# Designing a minibinder for the ribonuclease P protein

The target is the protein component of ribonuclease P from Actinomycetota, part of the enzyme that trims precursor tRNAs.

Target sequence: MLPRNARLTSPEEFARATKSGLRYAGSSLVVYLYQSQTLEPARCGLIVSKSVGGSVVRHKIARLIRHALRDHLSQLPEGALLVVRALPTATTSEIRDELTKTLGKLIVKNLAKK

The site spans an N-terminal loop, a short helix carrying P11 and F14, a strand around I47, and a helix bearing H59, R63 and R66. The binder has 66 residues in three helices.

Starting binder: MSEEIIEFLETIVADELEYIVEQGLDIEEDFEKFLEEYLENNDVDPEEFRAIAREEYEDFLEELNQ

The two are predicted to dock like this:
């Protein structure tokens, strides 16, 4: 579970990340990374579309993504807003590896964007 | 509200319900406190947000009974 101080809960910041951030679409998820110039800790939000499945399936996918994001918090620079969206193809067996791959690519791209 | 924002809000609400149970808090009292604080601190339509929250709350309770 993500610590409360690492959760992105603001609709305005969610929109900023998804509209203005760097985007990478994998086969089962889309990742957005917006880099602000603040010294605030990085924060992560997620969306699990209703097209992924019923409530039980969506909550299970969300738990897996939050656990995986916890492992990557230290890799995110200060001021980062990260949003992870699960696609209808998301499965419990592949989501962790896909997140690791997509996040790694976005972090490298973000560092190069100076 | 766009569908994307609705799905974001659904996820936020579901996450809080899970947190409340995990911490051994009062699901009815502490959930209502969360809704009030969220509406106070965020620019979302109160009626639409509470409708989303009610659906997620009902889904959450059904999940616990399975």
């Amino acid at each position: 579970m993500l610590p409360r101080n690492a959760r992105l809960t603001s609709p305005e910041e969610f929109a900023r990340a998804t509209k203005s951030g760097l985007r990478y679409a994998g086969s089962s998820l889309v990742v957005y990374l917006y880099q602000s110039q603040t010294l605030e800790p990085a924060r992560c939000g997620l969306i699990v579309s209703k097209s992924v499945g019923g409530s039980v399936v969506r909550h299970k996918i969300a738990r897996l993504i939050r656990h995986a994001l916890r492992d990557h918090l230290s890799q995110l620079p200060e001021g980062a807003l990260l949003v992870v969206r699960a696609l209808p193809t998301a499965t419990t067996s592949e989501i962790r590896d896909e997140l690791t791959k997509t996040l790694g690519k976005l972090i490298v791209k973000n560092l190069a964007k100076k | 509200m766009s569908e994307e924002i609705i799905e974001f809000l659904e996820t936020i609400v579901a996450d809080e319900l899970e947190y409340i149970v995990e911490q051994g808090l009062d699901i009815e009292e502490d959930f209502e406190k969360f809704l009030e604080e969220y509406l106070e601190n965020n620019d979302v339509d109160p009626e639409e947000f509470r409708a989303i929250a009610r659906e997620e709350y009902e889904d959450f309770l059904e999940e616990l009974n399975q």

All structures and binding effects here are computed predictions that only experiments could confirm. Swaps are always in the binder, and each design is compared with the parent sequence, the best one so far.

## Helix 1 and the target's basic residues

Q: Binder T11 rests on target L46, D15 pairs with target R7 and R66, and Y19 lies against target R4. Is T11N/D15E/Y19D an upgrade?

A: Yes, a predicted upgrade, and it becomes the parent sequence. N11 adds a hydrogen bond to target R66. E15 keeps its salt bridges and reaches the target's L2 backbone, while D19 pairs with target R4 and R7. Acidic and polar groups plausibly suit this arginine cluster, though no swap can be credited alone.

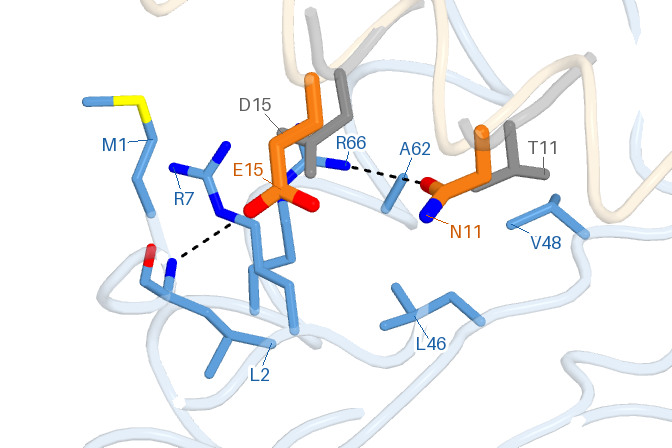
D15E and T11N near target L2, R7, L46 and R66, with old side chains gray, new ones orange and target residues blue. Here and below, any dashes link polar atoms that lie close in one sampled model; the text follows the consensus of the predictions, so the two can differ.

Q: Binder E4 pairs with target R85, F8 nestles against target L8, T9, S10 and F14, and E15 bridges target R7 and R66. Is binding worse or better with E4M/F8Y/E15Q?

A: Worse, by prediction. Y8 hydrogen-bonds to the target's loop backbone, but M4 and Q15 cannot form salt bridges. Lost charge pairing or an awkwardly placed tyrosine hydroxyl could be responsible.

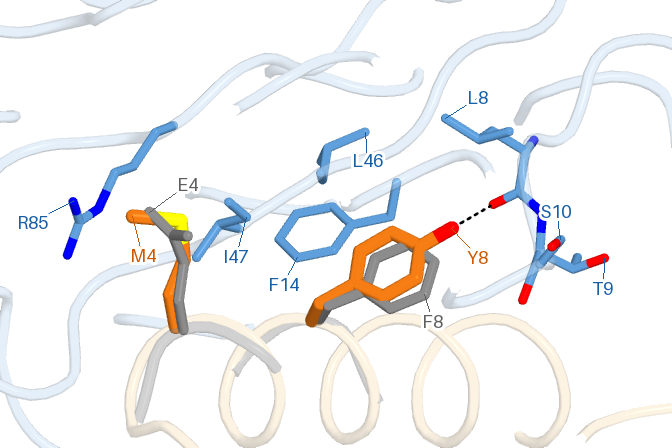
F8Y and E4M near target L8, T9, F14, I47 and R85.

Q: Binder E10 pairs with target K50, while binder Q66 has no lasting contact. Does E10I/Q66K cost us anything?

A: Yes, predicted binding drops. Neither new residue holds on to the target. The missing salt bridge is a likely cause, and added positive charge may also suit this basic protein poorly.

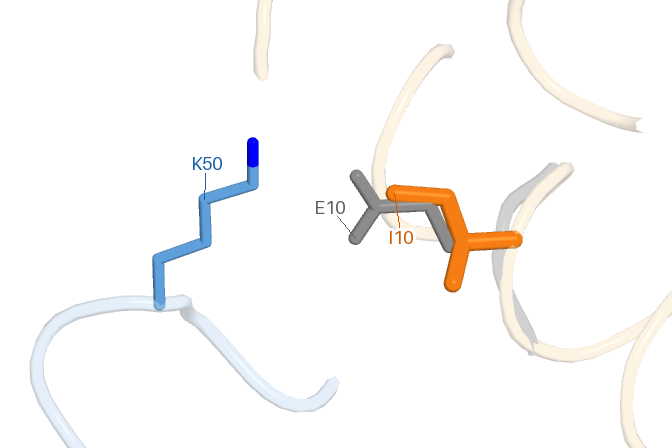
E10I beside target K50.

Q: Binder E10 pairs with target K50, E15 with target R7 and R66, and D19 with target R4 and R7. How does E10D/E15R/D19I compare with the parent sequence?

A: Its predicted affinity falls short. The shorter D10 hardly reaches the lysine, I19 loses the salt bridges, and R15 sits close to target R7 and R66, which probably repel it.

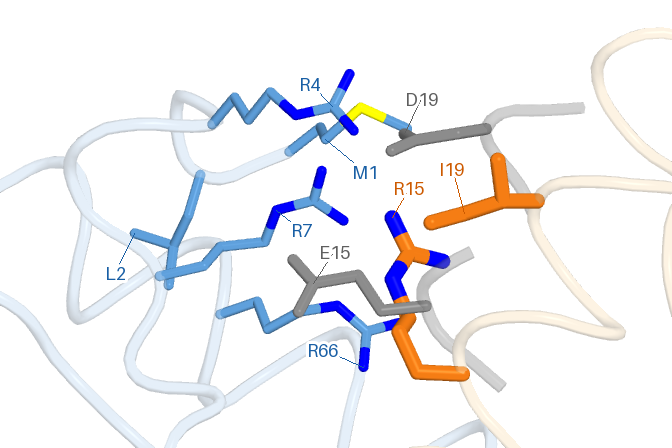
E15R and D19I near target R4, R7 and R66.

## Along the binding face of helix 1

Q: Binder F8 lies between the target's N-terminal loop and F14, and E18 pairs with target R63 and R66. Is F8V/E18N an upgrade?

A: No, a large predicted downgrade. V8 touches target P11, F14 and I47 but leaves the loop, and N18 only grazes the arginines. Valine is probably too small to replace the ring, though the lost charge may contribute.

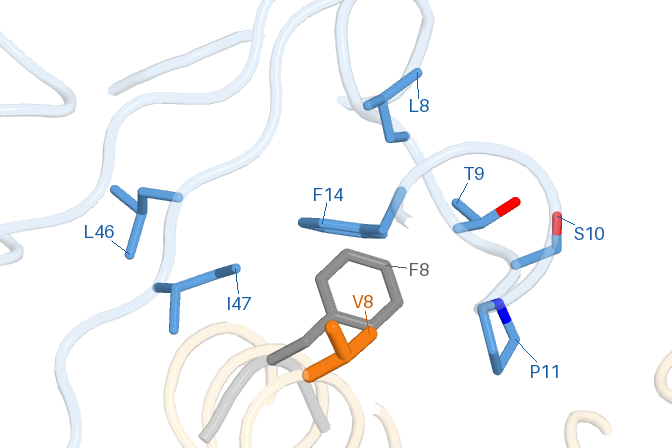
F8V among target L8, T9, P11, F14 and I47.

Q: Binder N11 touches target L46 and hydrogen-bonds to target R66, while E15 bridges target R7 and R66. Is binding worse or better with N11Y/E15R?

A: The prediction is worse. Y11 spreads over target G45, L46, A62 and R66, and R15 hydrogen-bonds to target T9 and the L8 backbone. These gains apparently fail to offset trading salt bridges for a like charge beside target R7.

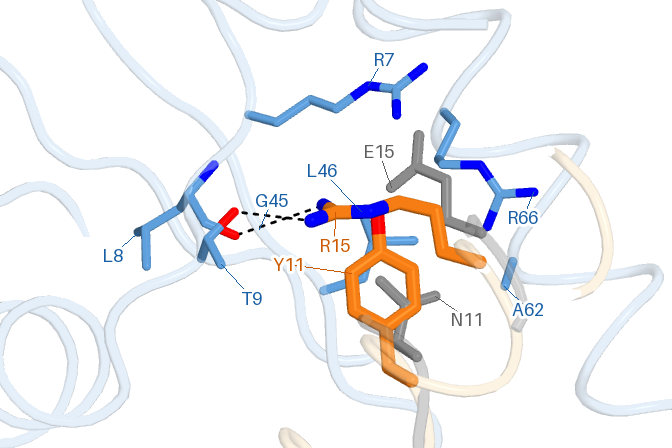
E15R and N11Y near target R7, T9, L46 and R66.

Q: Binder F8 contacts the target's loop and F14, and E18 pairs with target R63 and R66. Does F8Y/E18L cost us anything?

A: Yes, much predicted binding is lost. Y8 hydrogen-bonds to the target's L8 backbone but leaves T9 and S10, and L18 finds no stable partner. Either swap could be responsible.

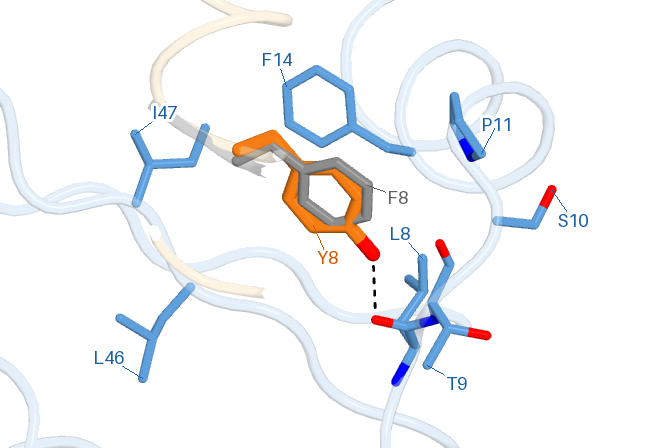
F8Y among target L8, P11, F14 and I47.

Q: Binder E4 touches target F14 and I47 and pairs with target R85, I12 rests on target T9, and E16 pairs with target R4. How does E4G/I12V/E16R compare with the parent sequence?

A: It matches closely in predicted affinity, and the parent sequence stays. V12 keeps its contact, G4 makes almost none, and R16 brings a like charge near target R4. The salt bridges from binder positions 4 and 16 therefore seem dispensable.

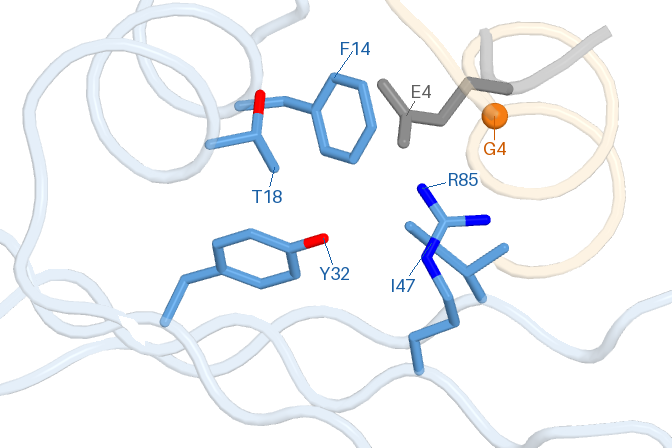
E4G near target F14, I47 and R85.

Q: Binder E18 pairs with target R63 and R66, and binder Q66 has no regular partner. Is E18Y/Q66N an upgrade?

A: No, more of a predicted sidegrade, so it is not kept. Y18 hydrogen-bonds to target S55 and leans on target H59, while N66 stays free. Binder E56 also pairs with target K50. These contacts may compensate for the lost salt bridges.

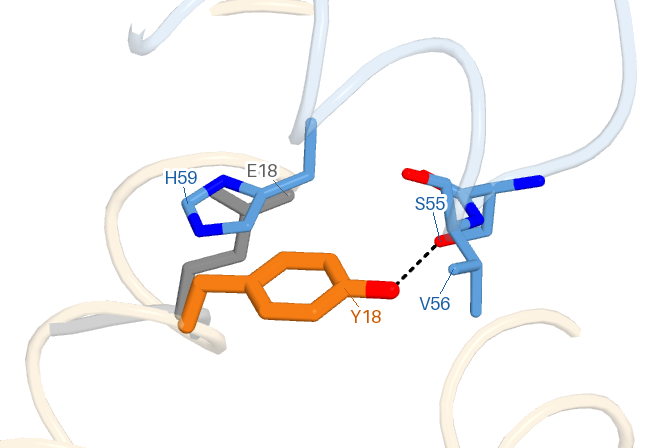
E18Y near target S55, V56 and H59, with the old binder overlaid on the new pose.

## Around the target's H59 and R66

Q: Binder I5 rests on target F14, and binder A14 only brushes target H59. Is binding worse or better with I5L/A14L?

A: Better, as modelled, and this becomes the parent sequence. L5 keeps its contact, L14 now packs against target H59, and binder E63 gains a salt bridge to target R63. Leucine plausibly fills space that alanine leaves empty, although the swaps are not tested separately.

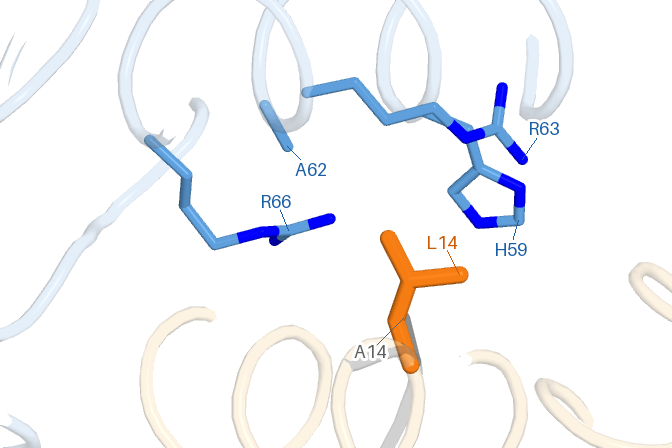
A14L near target H59, A62, R63 and R66.

Q: Binder E15 bridges target R7 and R66 and bonds to the target's L2 backbone, while V44 touches target P11. Does E15S/V44I cost us anything?

A: No, predicted binding holds, and the parent sequence stays. S15 hydrogen-bonds to target R7, and I44 still touches the proline. A small polar residue can apparently stand in for the acid here.

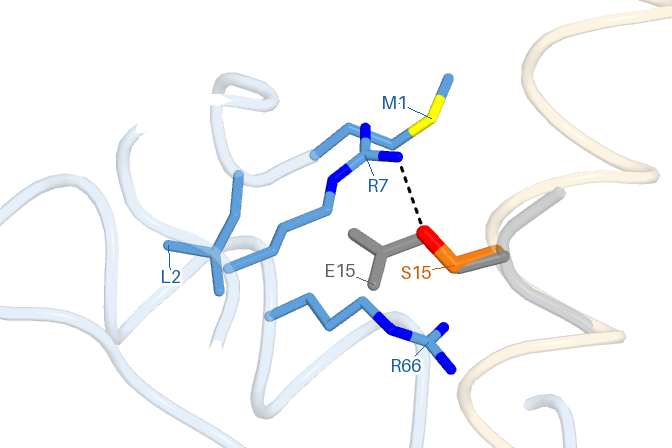
E15S near target L2, R7 and R66.

Q: Binder L14 rests on target H59, E18 pairs with target R63 and R66, and E63 contacts target V56, H59 and R63. How does L14I/E18D/E63R compare with the parent sequence?

A: It falls far short in predicted affinity. I14 scarcely reaches the histidine, and D18 keeps its bridge to target R66 but not R63. The new arginine still bonds to target H59 but cannot pair with target R63. Looser packing and lost charge pairing probably add up.

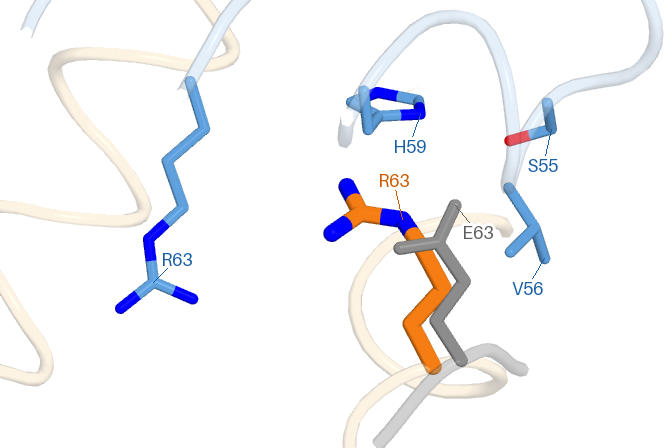
E63R near target S55, V56, H59 and R63.

## From the target's F14 patch to its arginines

Q: Binder L5 and F8 both touch target F14, and F8 also meets target L8, T9 and S10. Is L5N/F8L an upgrade?

A: No, a steep predicted downgrade. N5 loses its hold, and the leucine at binder position 8 touches only target P11 and F14. The patch likely needs more nonpolar surface than this pair supplies.

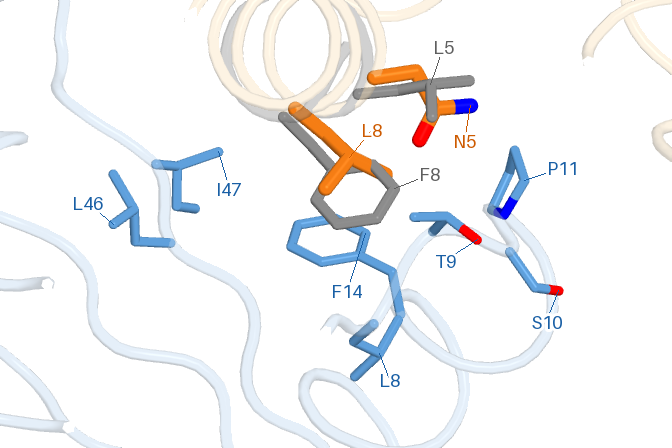
F8L and L5N near target L8, T9, P11 and F14.

Q: Binder E7 lies along target I47, S49 and K50, bonding to the K50 backbone, and L14 rests on target H59. Is binding worse or better with E7K/L14M?

A: Far worse, by prediction. M14 keeps the histidine contact, while K7 retains target I47 and S49 but loses K50. A lysine may be unwelcome near target K50 and R85, though methionine's share is unknown.

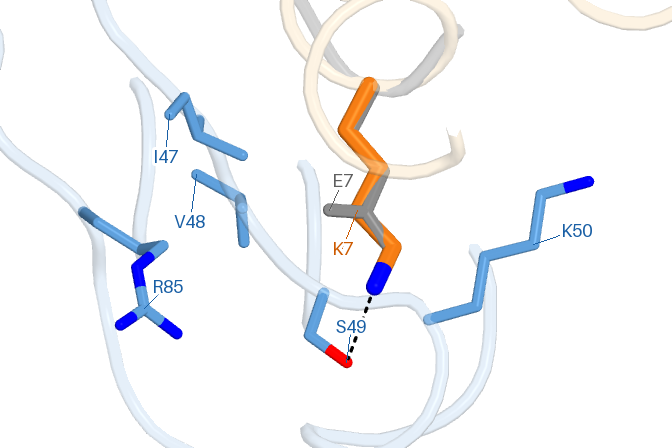
E7K near target I47, S49, K50 and R85.

Q: Binder E15 bridges target R7 and R66, and E63 bonds to target H59 and pairs with target R63. Does E15K/E63R cost us anything?

A: Yes, the predicted loss is large. The histidine bond survives, but both positions lose their salt bridges, and K15 sits beside target R7 and R66. Since serine is tolerated at position 15, repulsion probably matters more there than the missing acid.

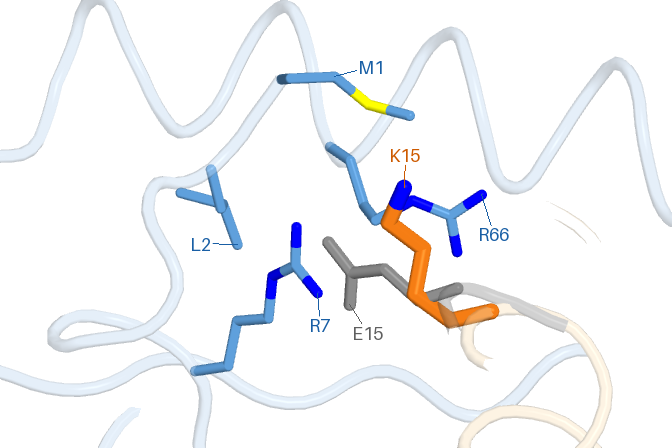
E15K near target R7 and R66.

Q: Binder E4 pairs with target R85, L5 touches target F14, and F8 contacts F14 and the target's loop. How does E4I/L5E/F8E compare with the parent sequence?

A: Its predicted affinity falls far short. I4 makes little contact, E5 has no lasting partner, and E8 lies against target F14 and I47. Placing a charge on nonpolar surface is likely costly, even on a basic target.

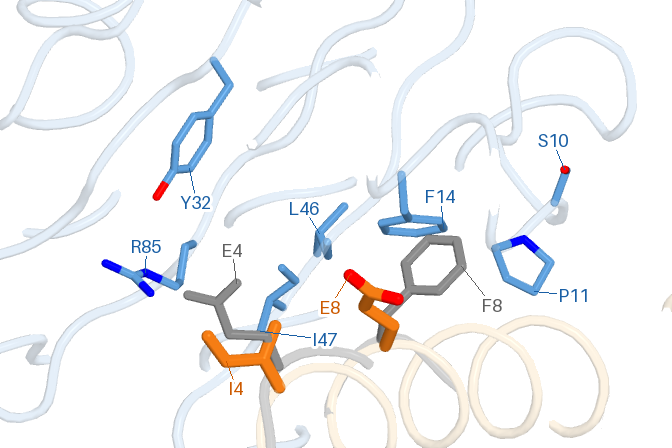
F8E and E4I near target F14, I47 and R85.

Q: Binder E7 touches target I47 and S49 and bonds to the K50 backbone, while F8 meets target L8, T9, S10 and F14. Is E7S/F8W an upgrade?

A: Yes, a predicted upgrade, and it replaces the parent sequence. S7 keeps target I47 and S49. W8 retains the old ring's partners, adds target P11 and G45, and hydrogen-bonds to the target's L8 backbone. Binder E55 also pairs with target K50. The larger indole plausibly fills the patch better, though serine may contribute.

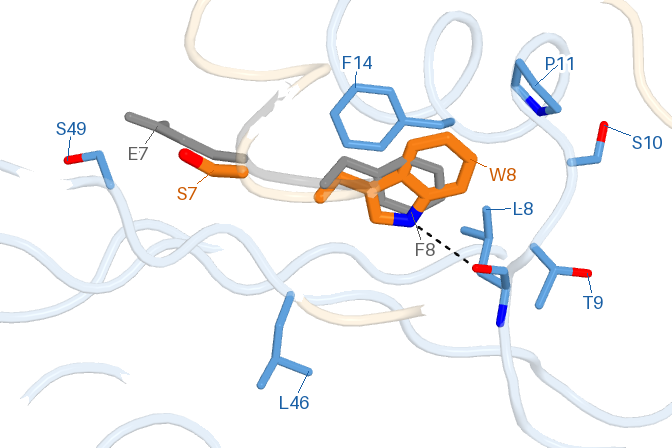
F8W and E7S near target L8, T9, P11, F14 and S49.

## What the target wants from a binder

The best design combines T11N/D15E/Y19D, I5L/A14L and E7S/F8W. It is predicted to bind far better than the starting binder, with a confidently modelled interface.

Final binder: MSEELISWLENIVLEELEDIVEQGLDIEEDFEKFLEEYLENNDVDPEEFRAIAREEYEDFLEELNQ

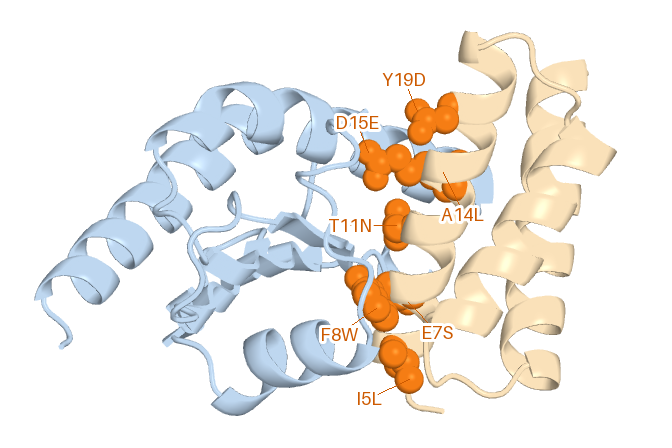
The final complex, with the target pale blue, the binder pale orange and side chains that differ from the start as orange spheres.

Helix 1 carries most of the interface. The predictions favor a large aromatic at binder position 8, preferably tryptophan, between the target's loop and F14. Designs with valine, leucine, glutamate or tyrosine there all fare worse, always alongside other swaps. Leucine suits position 5, against target F14, and position 14, against target H59. Serine fits at 7 and asparagine at 11.

Around this core, the predictions favor acids at binder positions 15, 18, 19 and 63, facing target R4, R7, R63 and R66, plus an acid within reach of target K50. Not every salt bridge seems necessary: positions 4 and 16 are forgiving, 15 accepts serine, and 18 accepts tyrosine. The predictions argue against positive charge at 15, and probably at 7 and 63, and against small, polar or charged replacements for the nonpolar side chains at 5 and 8.